Tuning a helical minibinder against a CHRD domain protein

The target was a CHRD domain-containing protein from Cytophagales bacteria. Its binding site consisted mostly of strands and loops, with a short stretch of helix at one edge.

Target sequence: MKRFSTMLLLAGLIATTACNNDDKDNTPTVMQASATLNGSQEVPANSSAATGTMTGTYDKGTRTLTYTVTYQGFTPAAGHIHQAAPGQNGGVIVPFSSVASSPIKGSATLTEADAASLMAGNTYVNLHSSTYPNGEIRGNITLK

The starting binder had 89 residues and two helices: DFEGMSLEEQLEHIELMQRAIEAEKNELEQVMAEAIALAEKIKSGEGTEDDREQLMKKIELIKLMEKEIQEMEMKLQQMIRDFQRSLQQ

Here is the predicted structure of the unmutated complex.
Amino acid sequence: MKRFSTMLLLAGLIATTACNNDDKDNTPTVMQASATLNGSQEVPANSSAATGTMTGTYDKGTRTLTYTVTYQGFTPAAGHIHQAAPGQNGGVIVPFSSVASSPIKGSATLTEADAASLMAGNTYVNLHSSTYPNGEIRGNITLK
Amino acid sequence: DFEGMSLEEQLEHIELMQRAIEAEKNELEQVMAEAIALAEKIKSGEGTEDDREQLMKKIELIKLMEKEIQEMEMKLQQMIRDFQRSLQQ
Repeated sequence: MKRFSTMLLLAGLIATTACNNDDKDNTPTVMQASATLNGSQEVPANSSAATGTMTGTYDKGTRTLTYTVTYQGFTPAAGHIHQAAPGQNGGVIVPFSSVASSPIKGSATLTEADAASLMAGNTYVNLHSSTYPNGEIRGNITLK
Repeated sequence: DFEGMSLEEQLEHIELMQRAIEAEKNELEQVMAEAIALAEKIKSGEGTEDDREQLMKKIELIKLMEKEIQEMEMKLQQMIRDFQRSLQQ
């Protein structure tokens, strides 16, 4: 009787504690990343007809962003992920090792500060060209 | 390809590569300025652990961007050599 009652109380507490169905953290560990790249998002905006997309994943546990960037209609000379709010220019946080062919693929482990910027929607992909050395196409990275 | 271009087109592509390299150097200068500001904050005793992590990451980024610029400069030098070869044909 006492052992059964103690096991029932512990089962109640253990079921509450061991059953993580009541876990308050409902955010996914792995989030989907995306961006649409065009010249109208550059600062200042440009009239380039080039387009691109970024897709990828962000693992909150490791702070690792994995990305695939496609582009068409121009030849990039360099590419990066930058930190700034939409409509602002900011510094590089991730360099792309090669932009010679589409798609550009890679991954980066972010600092807590850069990860916070990514989560807040304050990072963007930028592809530079010889014609537009400060950027031909740009897209803000969103997570969902 | 570069060698299939006219001499005028080759010179134009060399100039465009030079502009791309200069733009990339300007991006690197921005990262270096950010790193210096973090280093000064840390030296003053006002740095956080997040600032130290950010500084170490910016140092790594500087090294990667320097390597990228060196590769672009090597490509530029190859384009210049190919242009010189075209002049002798």

All structures and outcomes here came from prediction rather than measurement, so real binding may differ. Each step mutated the baseline, meaning the best design up to that point.

Step 1. The bottom line on M17Y was improved predicted binding, and it became the baseline. Methionine and tyrosine at this first-helix position both only grazed the target's Ser130, while the binder's Leu16 lost a backbone hydrogen bond to that serine. The contacts did not explain the gain.

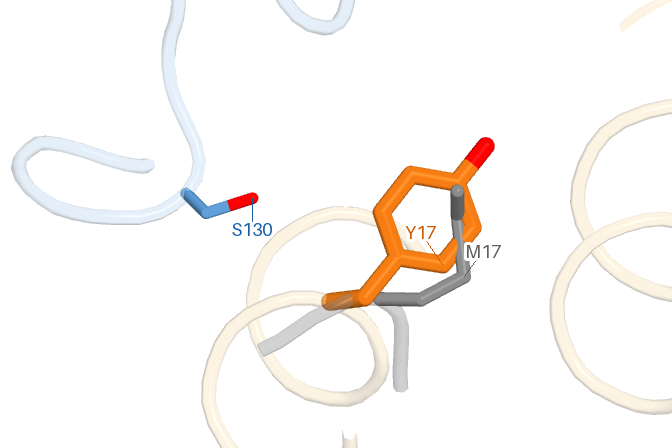
M17Y beside the target's Ser130, with the old side chain in gray, the new one in orange and target residues in blue. Only one of the repeated predictions is pictured each time, with dashes for its possible hydrogen bonds; only those that persist from model to model count as bonds in the text.

Step 2. Relative to the baseline, R19K+A20F+E24Y+E68R lowered predicted affinity and was dropped. On the binder's first helix, Phe20 pressed into the target's Ala77, His128, Ser129, Ser130 and Pro133, most of which alanine had merely brushed. Tyr24 traded a hydrogen bond to the target's His80 for packing. On the second helix, Arg68 bonded to the backbone of the target's Ala77, but Glu53 lost its bond to the backbone of the target's Glu112. The added bulk may have displaced the binder.

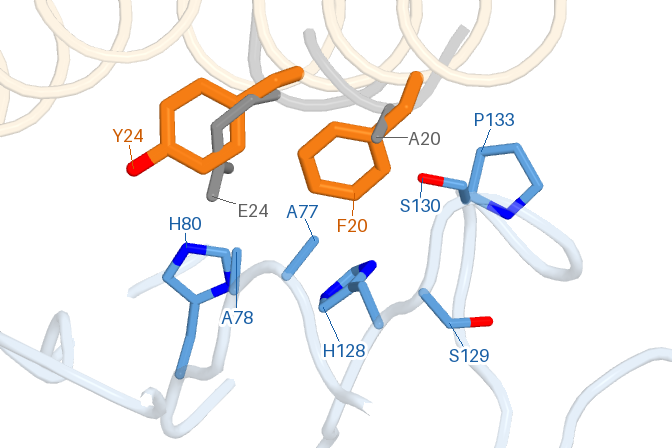
A20F and E24Y with the target's Ala77, Ala78, His80, His128, Ser129, Ser130 and Pro133.

Step 3. The thing to know about A23Y+V31Y+D50K+E53Y was that it greatly weakened the modelled interaction, so it was discarded. The binder docked differently, with Tyr23 against the target's Ser97 and Ser98, whereas Ala23 had rested on Pro133. The binder's Lys50 and Tyr53 made no lasting contact, and the salt bridge from position 53 to the target's Arg63 was gone.

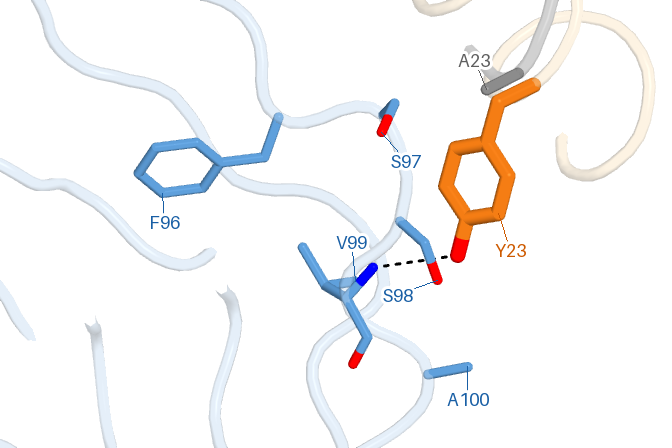
A23Y near target residues Phe96 to Ala100, with the old binder laid onto the new pose.

Step 4. The E53I form was predicted to perform far worse than the baseline and was rejected. The binder's Glu53 had formed a salt bridge with the target's Arg63, packed against Thr111 and hydrogen-bonded to the backbone of Glu112. Isoleucine, with no charge or polar tip, only skimmed Thr111. This single mutation suggested that the glutamate was an anchor.

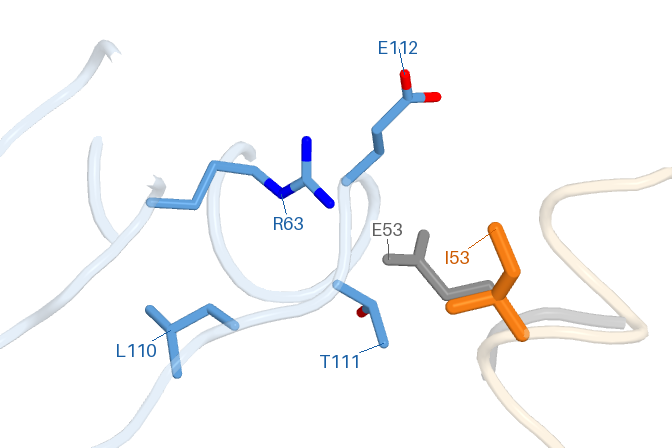
E53I with the target's Arg63, Leu110, Thr111 and Glu112.

Step 5. Following Y17E+V31L, the complex showed essentially unchanged predicted binding, and the baseline stayed. Binder positions 17 and 31 still only grazed the target's Ser130 and Val92, respectively, though the binder's Leu61 stopped packing on Val92. Both positions seemed peripheral, and the tyrosine ring did not look essential.

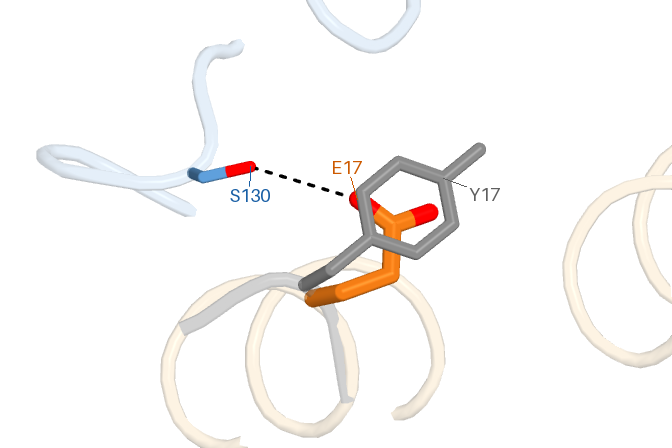
Y17E beside the target's Ser130.

Step 6. For A20N+E24H+E27D+D50E, the bottom line was much poorer predicted binding, and the set was abandoned. The model could not place the binder reliably, leaving no new contacts to read. In the baseline, the binder's Glu24 had bonded to the target's His80 and Glu27 had lain against Val92. Shortening the latter might have cost packing, but no mutation could be singled out.

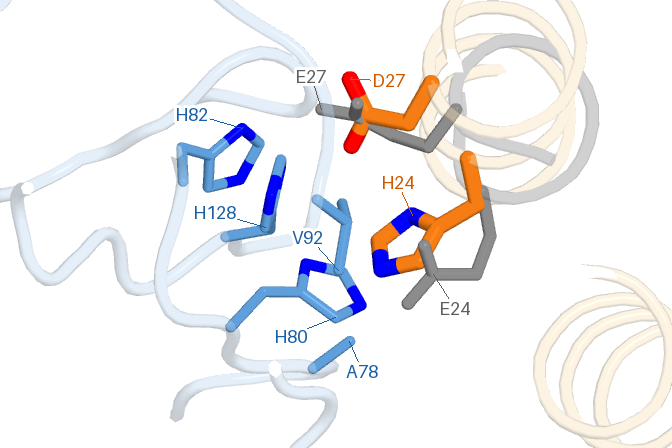
E27D and E24H with the target's Ala78, His80, His82, Val92 and His128.

Step 7. Against the baseline, A20K sharply lowered predicted affinity and was not kept. This mutation alone left the binder without a dependable pose. Its Ala20 had sat close to the target's Ala77, Ser129, Ser130 and Pro133, a spot that probably had little room for a long, charged side chain.

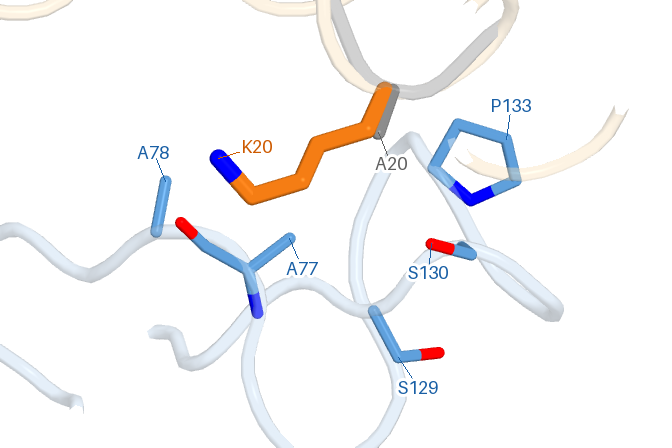
A20K laid onto the earlier design's pose, near the target's Ala77, Ala78, Ser129, Ser130 and Pro133.

Step 8. E53Y+M65Q severely weakened the predicted interaction and was set aside. No trustworthy pose emerged. Tyrosine could not supply the charge that had paired with the target's Arg63, and glutamine put a polar group where the binder's Met65 had covered the target's hydrophobic Val92. Given step 4, losing Glu53 may have been enough.

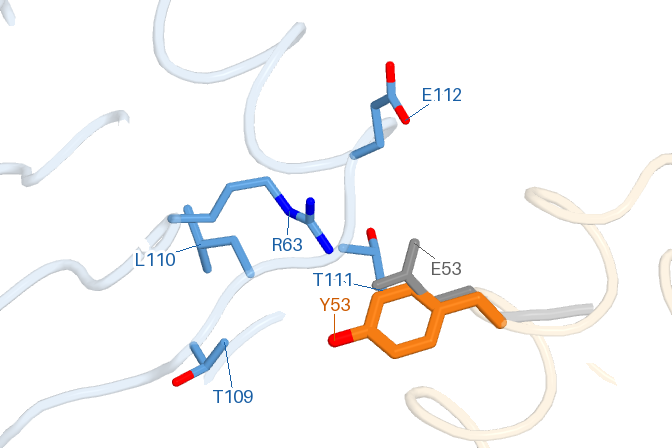
E53Y laid onto the earlier design's pose, near the target's Arg63 and Thr109 to Glu112.

Step 9. The E24I+E71Q form outperformed the baseline in the prediction and replaced it. The binder's Ile24 gave up glutamate's hydrogen bond to the target's His80 and packed against Ala78 and His128, a methyl group and a ring well suited to a nonpolar neighbor. The binder's Glu68 took over bonding to His80, while Gln71 came just within reach of the target's Ser97. Gaining packing while keeping His80 partnered was a plausible cause, though neither mutation was tested alone.

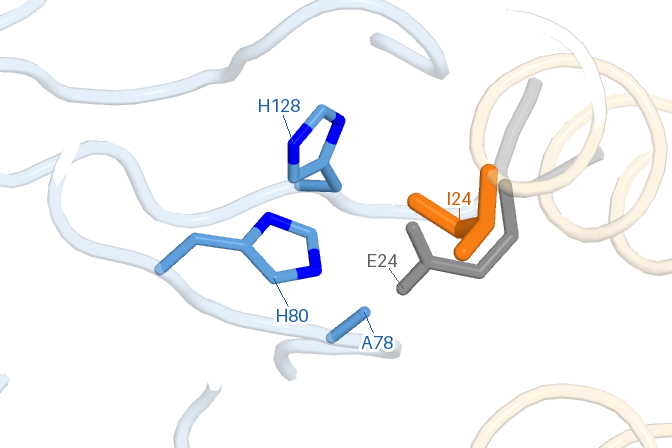
E24I with the target's Ala78, His80 and His128.

Step 10. After L16I+K57H+L61V+L64A, the complex showed about the same predicted binding, so the baseline stood. The binder's Ile16 still packed on the target's Ser130. Its smaller Val61 still covered the target's Val92, Ile93 and Pro95, and Ala64 still met Pro95. The binder's His57 moved that position's hydrogen bond from the target's Thr109 backbone to that of Ile93. The hydrophobic patch apparently accepted several sizes of nonpolar side chain.

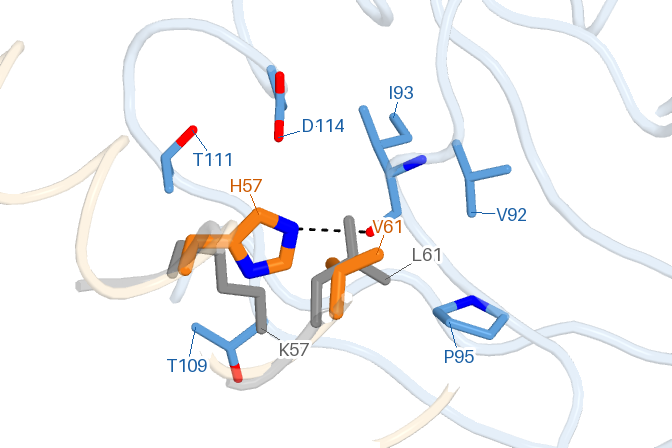
L61V and K57H with the target's Val92, Ile93, Pro95, Thr109, Thr111 and Asp114.

Step 11. A20L+E27Q+Q54K+K57R came down to far poorer predicted binding and went no further. The binder's Leu20 added packing and Gln27 stayed on the target's Val92, but the polar contacts suffered. Lys54 lost glutamine's hydrogen bonds to the target's Thr111 and Asp114, and Arg57 brought positive charge close to the target's Arg63. The binder's Glu53 also lost contact with the target's Thr111 and the Glu112 backbone. Disruption of this network probably contributed.

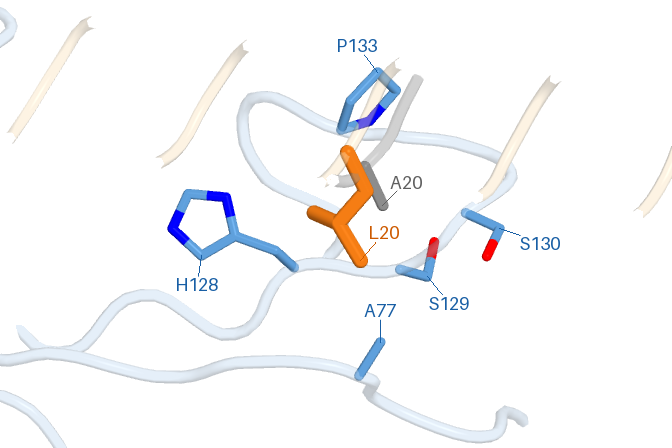
A20L with the target's Ala77, His128, Ser129, Ser130 and Pro133.

Step 12. Q71M kept predicted affinity near the baseline and was not adopted. The binder's glutamine had only brushed the target's Ser97, and methionine made no persistent contact. That touch seemed to matter little, which pointed toward Ile24 as the likelier contributor in step 9.

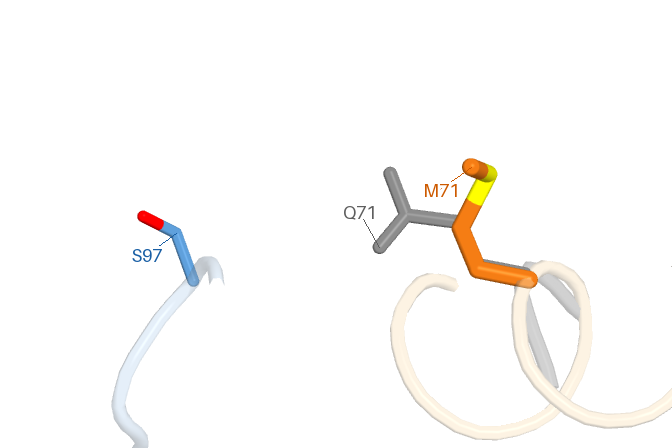
Q71M near the target's Ser97.

Step 13. L16A+Y17M+A20F+Q84L greatly weakened the computed interaction and was discarded. The binder's Ala16 scarcely reached the target's Ser130, on which leucine had packed, and neither Met17 nor Leu84 held any contact. Phe20 again spread across the surface around the target's Ala77 and Pro133, while the binder's Ile24 lost its packing on the target's Ala78. The large ring may have crowded out a useful neighbor.

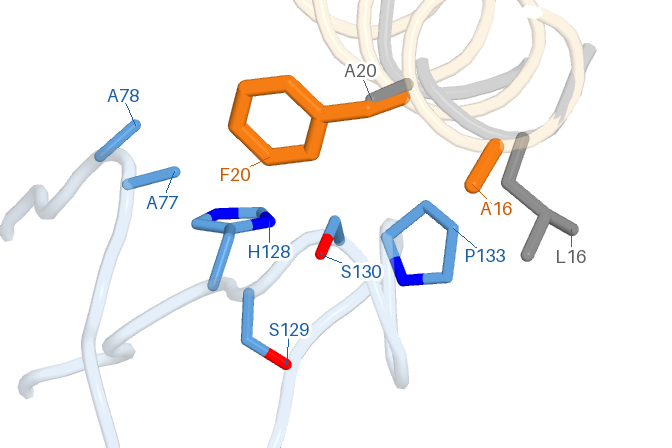
A20F and L16A near the target's Ala77, Ala78, His128, Ser129, Ser130 and Pro133, with the old binder laid onto the new pose.

Step 14. The R19Y+E68L form fared far worse than the baseline in the model and was dropped. Its placement on the target was uncertain. The binder's Arg19 had packed against the target's Pro133, and Glu68 had hydrogen-bonded to His80. Leucine could not make that bond, a possible cause, although the two mutations were not separated.

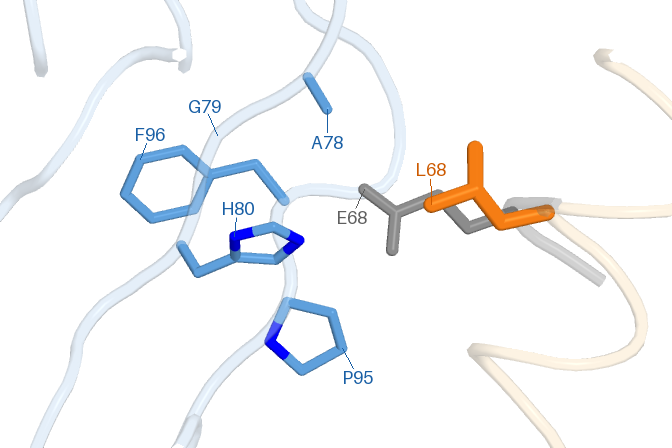
E68L laid onto the earlier design's pose, near the target's Ala78, Gly79, His80, Pro95 and Phe96.

Step 15. Following D1S+I36E+D50A+M56A, the complex showed improved predicted binding, and all four mutations entered the baseline. Binder positions 1, 36 and 56 made no regular target contact before or after. Asp50, on the binder's second helix, had held a negative charge near the target's Glu112, which alanine just grazed. Relief of that repulsion was a reasonable explanation, but indirect effects from the other three remained possible.

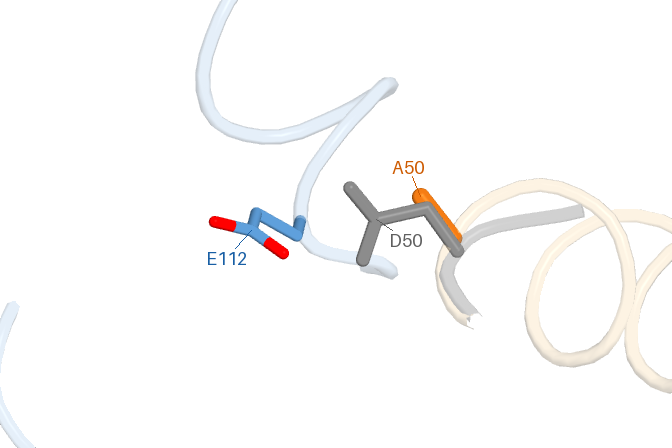
D50A beside the target's Glu112.

Step 16. I24E+Q54R+Q71E+R81M ended in much poorer predicted binding and was rejected. The set reversed step 9: the binder's Glu24 reclaimed the target's His80, Glu68 lost its bond there, and position 24 no longer packed on the target's Ala78 and His128. The binder's Arg54 lay against the target's Thr111 and Ala113 but lacked glutamine's hydrogen bonds, while Glu71 and Met81 stayed off the interface. Both the lost packing and the lost bonds could have mattered.

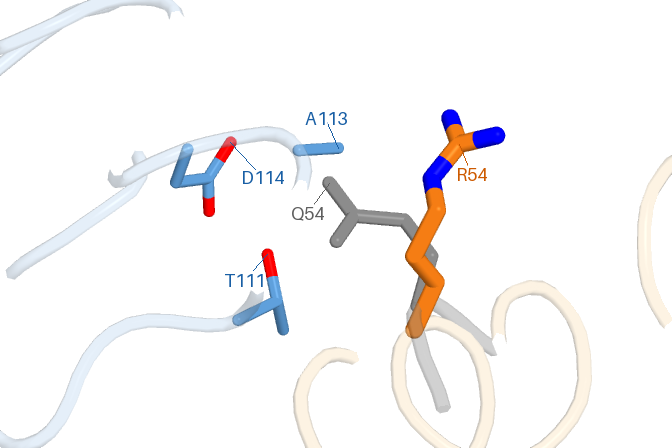
Q54R with the target's Thr111, Ala113 and Asp114.

Step 17. Compared with the baseline, Q30L left predicted affinity about level and was not retained. On the binder's first helix, glutamine had skimmed the target's Gly90 and Gly91, whereas leucine packed on Gly91. Glycine, having no side chain, probably offered little to bury.

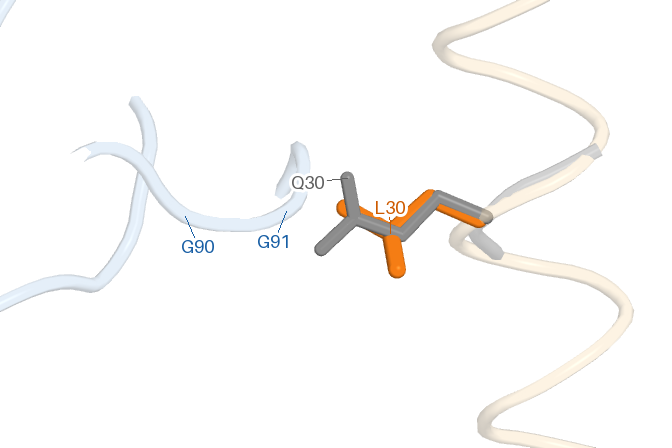
Q30L with the target's Gly90 and Gly91.

The best design overall came from step 15 and carried D1S+M17Y+E24I+I36E+D50A+M56A+E71Q. It was predicted to bind far better than the starting design, with a confidently modelled interface.

Final sequence: SFEGMSLEEQLEHIELYQRAIEAIKNELEQVMAEAEALAEKIKSGEGTEADREQLAKKIELIKLMEKEIQQMEMKLQQMIRDFQRSLQQ

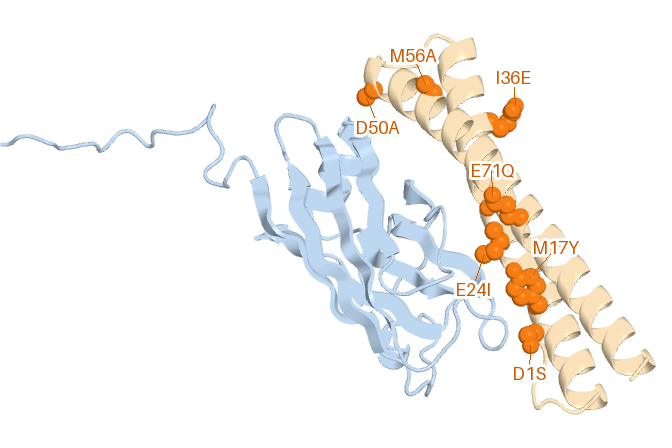
The whole final complex, with the target in pale blue, the binder in pale orange and side chains that differ from the start as orange spheres.

The predictions favored a binder with a polar anchor beside a nonpolar patch. The clearest requirement was glutamate at binder position 53, paired with the target's Arg63. Next to it, the binder's Gln54 hydrogen-bonded to the target's Thr111 and Asp114, and Lys57 to the Thr109 backbone. Nonpolar side chains at binder positions 61, 64 and 65 covered the target's Val92, Ile93 and Pro95, with smaller ones tolerated at 61 and 64.

Elsewhere, the model favored the binder's Ile24 against the target's Ala78 and His128, with Glu68 serving His80 and a neutral residue at 50 near Glu112. The binder's Leu16, Ala23, Glu27 and Met72 completed the packing.

The predictions argued most strongly against replacing the binder's Glu53 or enlarging its Ala20, since every variant that did either ranked lower. Positive charges at binder position 54 and the loss of Glu68 also looked risky, though these were only tested alongside other mutations.